Minibinder replacements against an ABC transporter ATPase

The target was the ATPase component of an ABC-type multidrug transport system from Actinomycetota.

Target sequence: MLPDGVHLFDRLTGEQLITYSGYLHGLDKATVAERTADLLRAMDLTEAAGRTVADYSAGMTKKIALAAALIHAPSVLILDEPFEAVDPVSAANIQDILKGFVGSGGTVVLSSHVMDLVQRLCDHVAIMNEGHILAAGTVSEVRGNTSLEERFVQLVGGRTSSEGLSWLGTSSH

Starting binder sequence: PPRPRFVVQLGPFSDDGDGMVIVFNGKNPKIAEKIVEAIKGKDLTGSEVVEIAIRIIEEEEQQ

Modelled complex:
Amino acid sequence: MLPDGVHLFDRLTGEQLITYSGYLHGLDKATVAERTADLLRAMDLTEAAGRTVADYSAGMTKKIALAAALIHAPSVLILDEPFEAVDPVSAANIQDILKGFVGSGGTVVLSSHVMDLVQRLCDHVAIMNEGHILAAGTVSEVRGNTSLEERFVQLVGGRTSSEGLSWLGTSSH
Amino acid sequence: PPRPRFVVQLGPFSDDGDGMVIVFNGKNPKIAEKIVEAIKGKDLTGSEVVEIAIRIIEEEEQQ
């Protein structure tokens, strides 16, 4: 008995997920085979290709999903928290893939709370909180004289500098 | 309705909270500039920003 369709993606191998995505987009067998192999290699997932996605780490899951999204060569990627809960090695791998995608003429729109990464990876940024766009522009314009992380904290009303806490360290007086 | 075929979205885009919306473009920085101009200073959710971005990108690709 075939299961109803629920959990089909959980039971697919990484290779199957990429392959079936290619077929769903109308790619021929030879193209799918070539691009699947290329994507597995680029994602450093060739050795894990035969393992089910349900058994992947968070980083591997993000990478295989991205590979499946890329097989038909889209021109725009919209990624929600692509670096969340991802190990540093996988995060670096994803960054390299996204840089290559953009370098080939693609457009990436992503969300992230990893401000150091945004500062290094992005040209333009918008800072938003609770449905308000607090700042938007080039990374240089938005960060000014601070890091992007410091700017984010300032804009959302977070902690000010320790200047308001000058009493710290004076208790012996 | 589904996204245009040239667009792929992975995961729901953040609607509230401490989100940060990042826009970058490899080949045509004017797309990012137009998106920034369209959203700057406005009250928008993450999903609304995404819809604006897609519309601007579609317009630039149609020419």

The structures and binding effects described here, however plausible, were computed and not measured.

The first mutant combined F to G at position 6, I to W at position 22 and A to G at position 32, and was predicted to bind better. The binder's second strand shifted its pairing. Its I22 had made backbone hydrogen bonds with target L110, whereas W22 paired with A126 and laid its ring against V109, S111 and M128. Binder V21 took over the pairing with target S112, and M20 moved to M128. In the first strand, G6 kept the backbone bonds of F6, while G32 in the first helix largely withdrew from target H124. The new register may explain the gain, though no replacement was isolated. This mutant became the template.

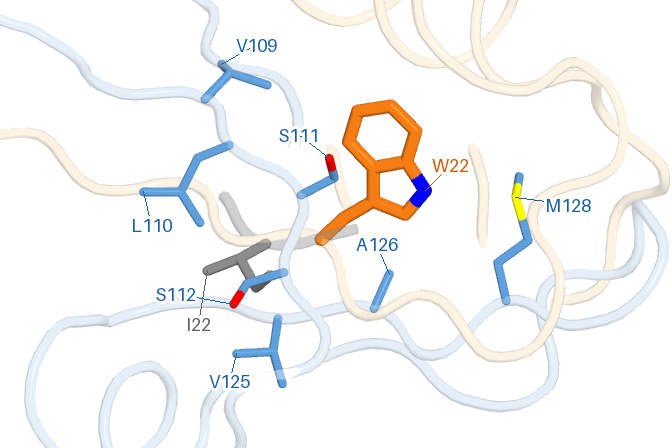
I to W at position 22 near target V109, S111, A126 and M128, with the old side chain gray, the new one orange and target residues blue. These views use one predicted model apiece and draw its polar contacts as dashes; a bond that most other predictions lack is treated as absent in the text.

Replacing Q with M at position 9, I with M at position 54 and E with F at position 61 weakened the modelled interaction. Both methionines kept their predecessors' contacts, including target I78, and F61 in the second helix settled against target S75 and V76. However, binder W22, V50 and I57 lost their respective contacts with target V109, I78 and T107. The added bulk may have unseated that helix, and the template was retained.

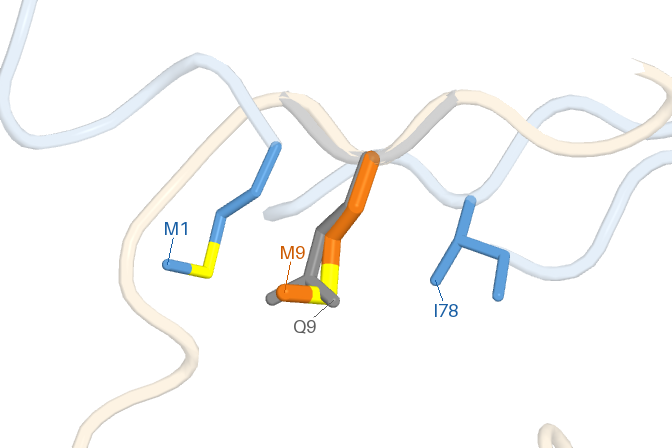
Q to M at position 9, beside target M1 and I78.

A mutant with L to D at position 10, V to L at position 21 and A to V at position 53 came out far behind in the prediction. In the first strand, L10 had sat among target L2, A65, L66, A69 and L79 and paired with I78 and D80. Aspartate lost all of this, plausibly because a charge is poorly suited to such a hydrophobic pocket. L21 likewise lost the valine's backbone pairing with target S112 and its contacts with M115, V118 and F152. V53 reached target V109, but both binder strands had loosened, and either could account for the decline.

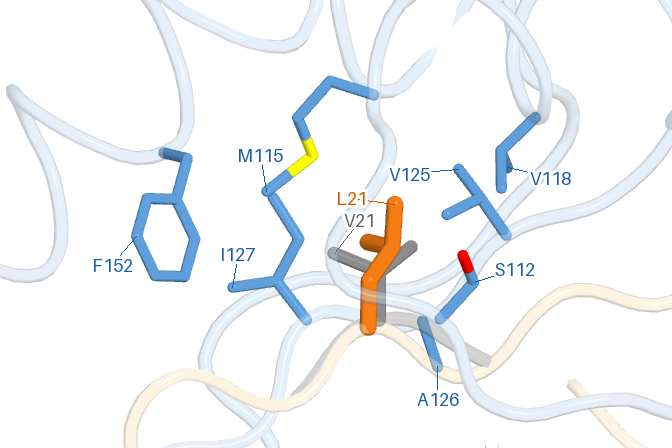
V to L at position 21, with target S112, M115, V118, V125 and F152.

I to L at position 39, alone, left predicted binding about the same. Either side chain rested against target I133 from the first helix, suggesting that this hydrophobic contact was indifferent to branching. The template kept I39.

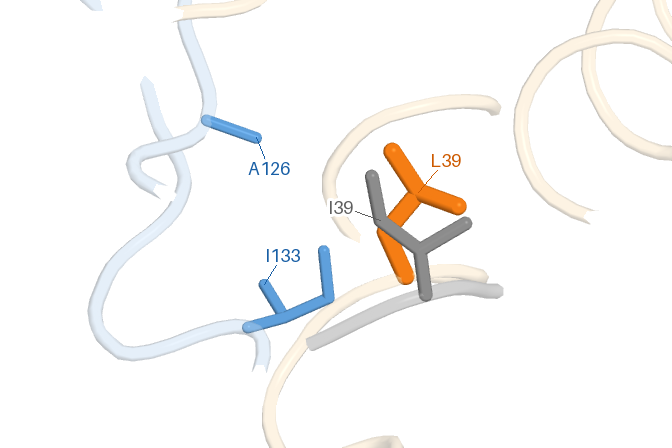
I to L at position 39, near target A126 and I133.

With G to P at position 19, the modelled interaction got stronger. The glycine, in the loop before the second strand, had offered a backbone hydrogen bond to target N129. Proline instead set its ring against N129, F152 and V156, and binder M20 and A53 gained contacts with target M128 and V109. The ring probably both covered nonpolar surface and stiffened the loop. P19 was carried into the template.

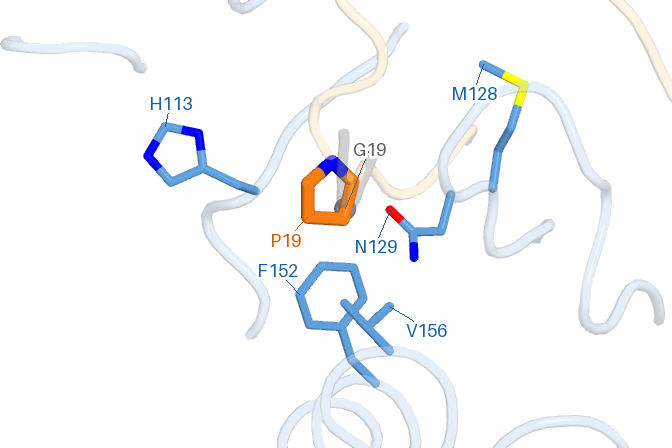
G to P at position 19, with target N129, F152 and V156.

The mutant carrying M to Y at position 20, V to K at position 23 and G to N at position 26 was predicted to bind worse. Y20 kept its backbone pairing with target M128 but moved its side-chain contact to S111. K23 met the same target residues as valine, L110, V118 and C122, bringing a charge into largely nonpolar surroundings. N26 added a hydrogen bond to target T107, while binder P19 lost contact with target N129. The lysine was a plausible but unproven culprit, and none of these replacements was kept.

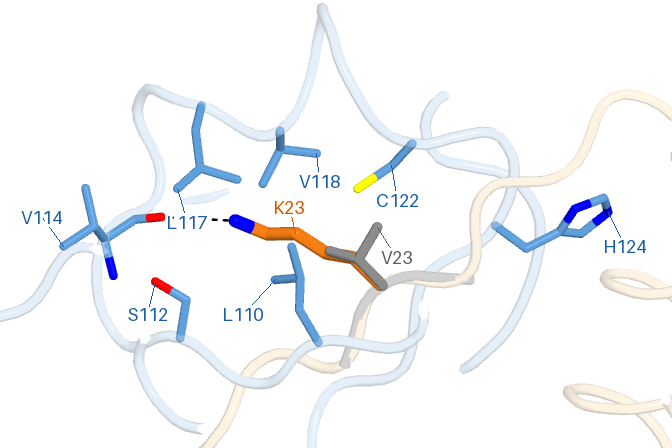
V to K at position 23, with target L110, V118 and C122.

F to H at position 13, V to H at position 36 and E to T at position 61 together made the modelled interaction much weaker. The loop residue F13 had lain across target I78, L79, D80 and S111, whereas the smaller, more polar histidine only grazed D80. H36 kept the valine's contacts and added hydrogen bonds to the backbone of target V125 and G137, and position 61 had little contact to lose. Binder G17 also lost its pairing with target E130. Removing the phenyl ring seemed the likeliest cause, and the template stood.

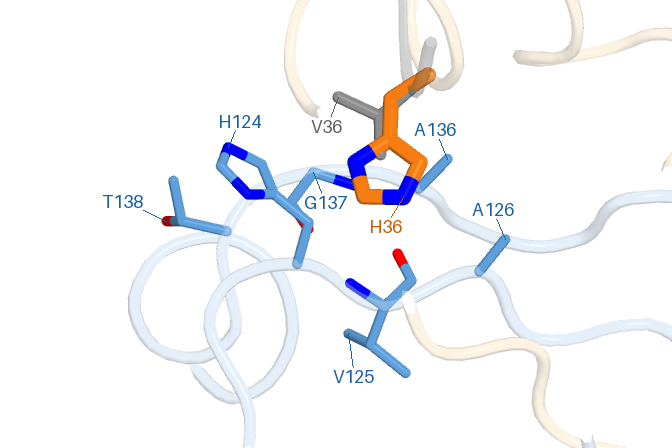
V to H at position 36, with target H124, V125, A136 and G137.

W to M at position 22 came out level in the prediction. Methionine gave up target V109 but kept S111, M128 and the backbone bonds to A126. The shifted register thus survived without the indole, and a flexible hydrophobic side chain apparently sufficed. W22 stayed in the template.

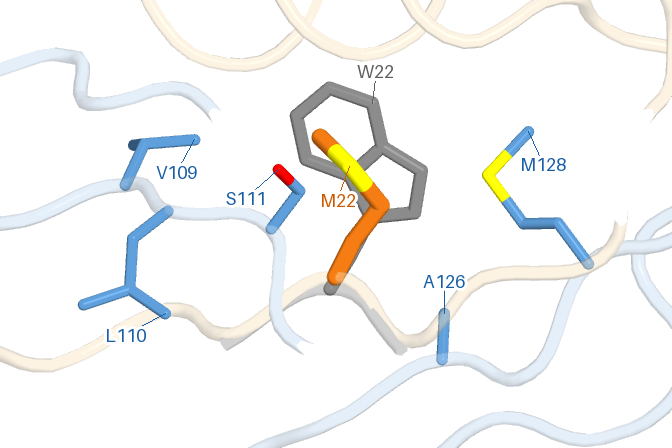
W to M at position 22, with target V109, S111, A126 and M128.

Combining V to A at position 8, N to F at position 25 and V to A at position 36 made no appreciable difference to predicted binding. At the end of the second strand, F25 traded the asparagine's hydrogen bond to target L121 for broader contact with L98, V102, V108, L121 and C122. Meanwhile A8 lost target H72, and A36 lost H124 and G137. Gains and losses may have cancelled, and the mutant was not adopted.

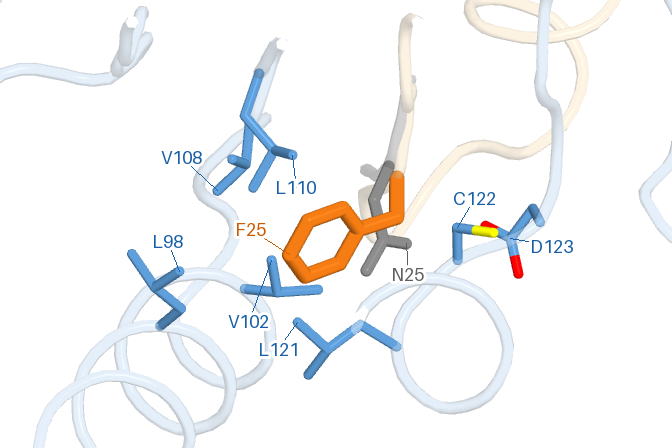
N to F at position 25, with target L98, V102, V108, L121 and C122.

S to A at position 14 also left the modelled interaction essentially unchanged. This loop serine had no persistent target contact, and alanine only brushed target D80, so the hydroxyl seemed to matter little. The template kept S14.

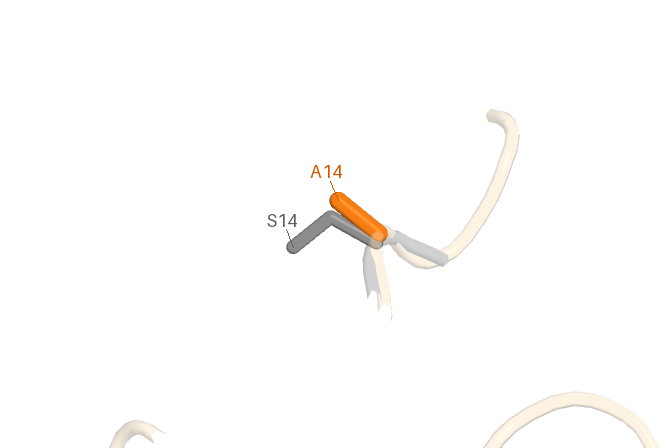
S to A at position 14, with no target residue close enough to be drawn.

The pair D to N at position 43 and E to S at position 61 was predicted to bind about as well as the template, which was retained. N43 preserved the loop's hydrogen bond to target H132, suggesting that the bond did not need a charge. S61 lost only a marginal contact with target S75.

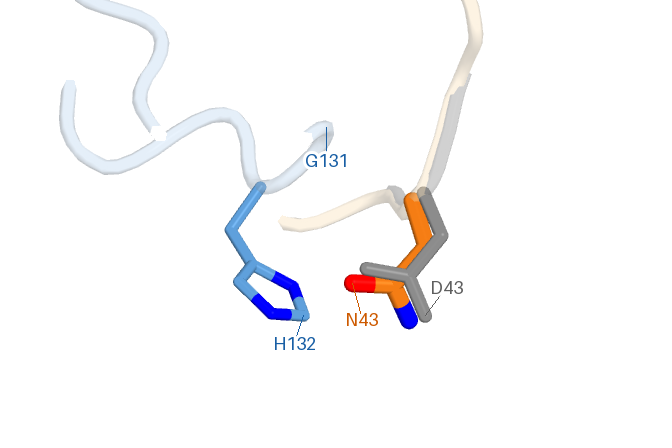
D to N at position 43, beside target G131 and H132.

V to G at position 23 with N to L at position 25 came out ahead in the prediction. G23 surrendered the valine's side-chain contacts with target L110, V118 and C122 but kept its backbone pairing with L110. L25, in place of a polar amide, fitted among target V102, V108, L121 and C122. Binder F24 gained backbone pairing with target D123, and P19 a hydrogen bond to target H113. Leucine suited that nonpolar patch, and glycine may have let the strand settle, but their contributions were not separated. Both entered the template.

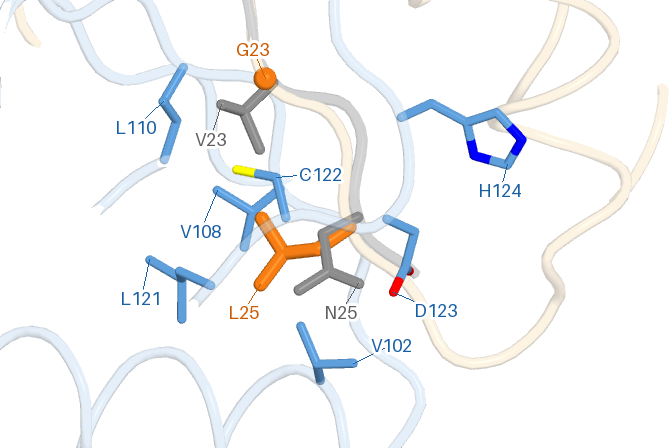
N to L at position 25 and V to G at position 23, with target V102, V108, L110, L121 and C122.

L to I at position 10 with E to A at position 60 neither strengthened nor weakened the modelled interaction appreciably. Isoleucine lost target L2 but kept the rest of the pocket and the strand pairing, as might be expected of a similar hydrophobe. Position 60 made no lasting target contact in either form. Neither replacement was kept.

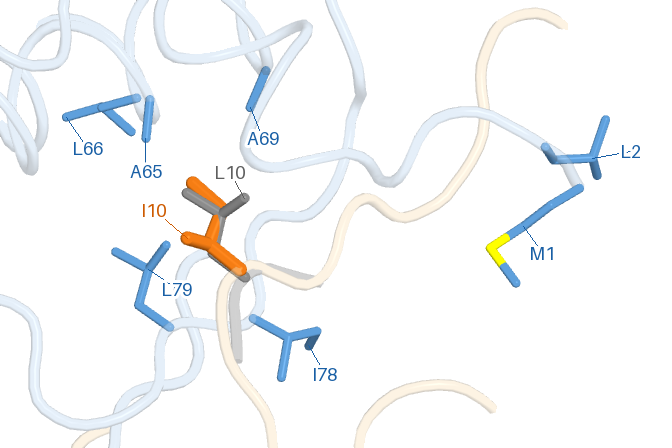
L to I at position 10, with target L2, A65, L66, A69 and L79.

The mutant with F to M at position 24, K to T at position 42 and V to L at position 50 was predicted to bind worse and was set aside. All three kept their target partners: V109 and D123 to V125 for position 24, the I133 backbone for position 42, and I78 for position 50. Elsewhere, binder M20 lost target S111 and G41 its pairing with target I133, while other contacts formed. These changes did not clearly explain the result.

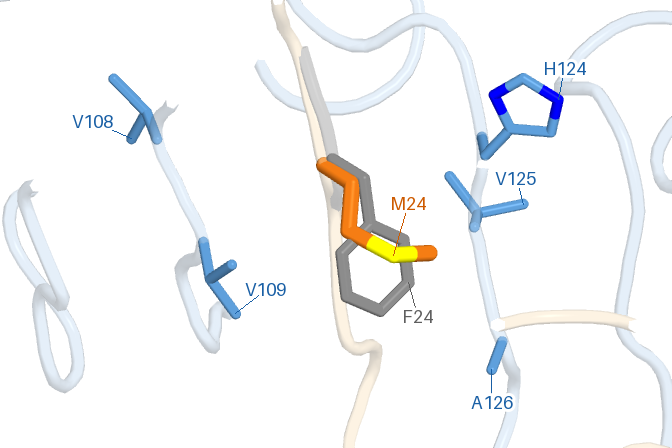
F to M at position 24, with target V109, H124 and V125.

E to R at position 33 left predicted binding about where it was. The glutamate in the first helix had hardly reached target H124, and arginine formed a salt bridge with target E141. An ion pair at the rim may repay little more than the cost of shedding water. The template kept E33.

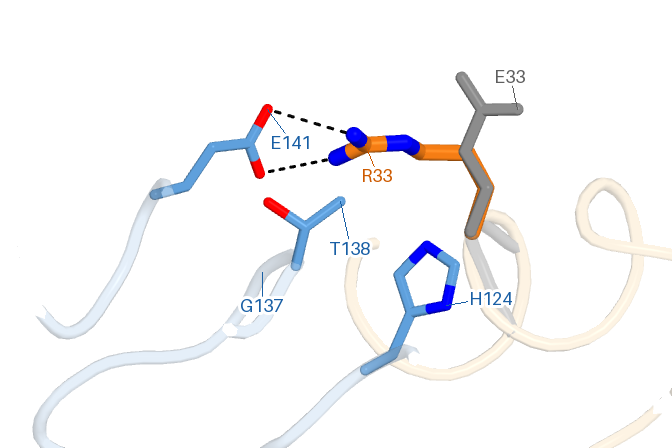
E to R at position 33, with target H124 and E141.

L to V at position 10 came out even with the template in the prediction and was not adopted. Valine retained only target L79 from the pocket, yet still paired with I78 and D80, and binder V8 gained contact with target H72. Alongside the isoleucine and aspartate mutants, this suggested that staying nonpolar and paired mattered more than filling the pocket.

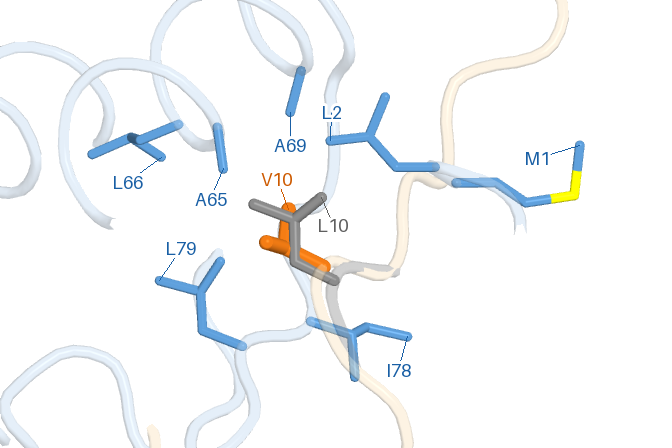
L to V at position 10, with target L2, A65, L66, A69 and L79.

The best design was the last template, carrying G6, P19, W22, G23, L25 and G32. It was predicted to bind far better than the starting binder, with a confidently modelled interface.

Final binder sequence: PPRPRGVVQLGPFSDDGDPMVWGFLGKNPKIGEKIVEAIKGKDLTGSEVVEIAIRIIEEEEQQ

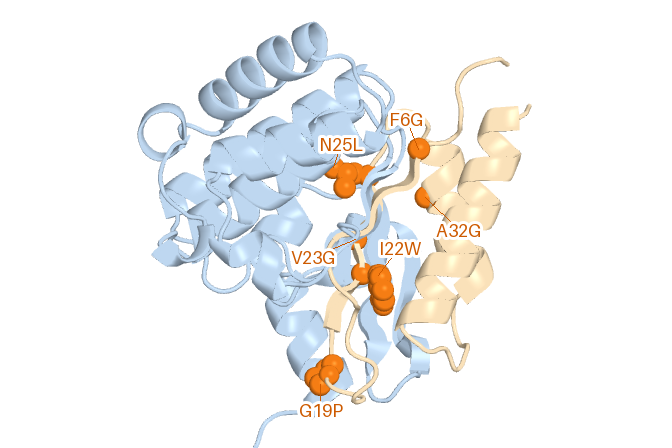
The final complex, with the target pale blue, the binder pale orange and side chains that differ from the start as orange spheres.

For this target, the predictions favored a binder that completed its sheet through backbone hydrogen bonds. Binder positions 6 to 10 paired along target S75 to D80, and positions 20 to 25 ran between target V108 to S112 and D123 to M128. A loop at positions 41 to 44 added pairing with target G131 and I133.

On that framework, the predictions favored mostly nonpolar side chains: L, I or V at position 10, proline at 19 against target F152 and V156, W or M at 22, and leucine at 25 together with glycine at 23. F13, V21 and F24 seemed worth keeping, and position 43 accepted either D or N for its hydrogen bond to target H132. Charges at positions 10 and 23, histidine at 13 and extra bulk along the second helix were best avoided, though each of these warnings came from combined replacements. An added salt bridge at the rim brought no predicted advantage.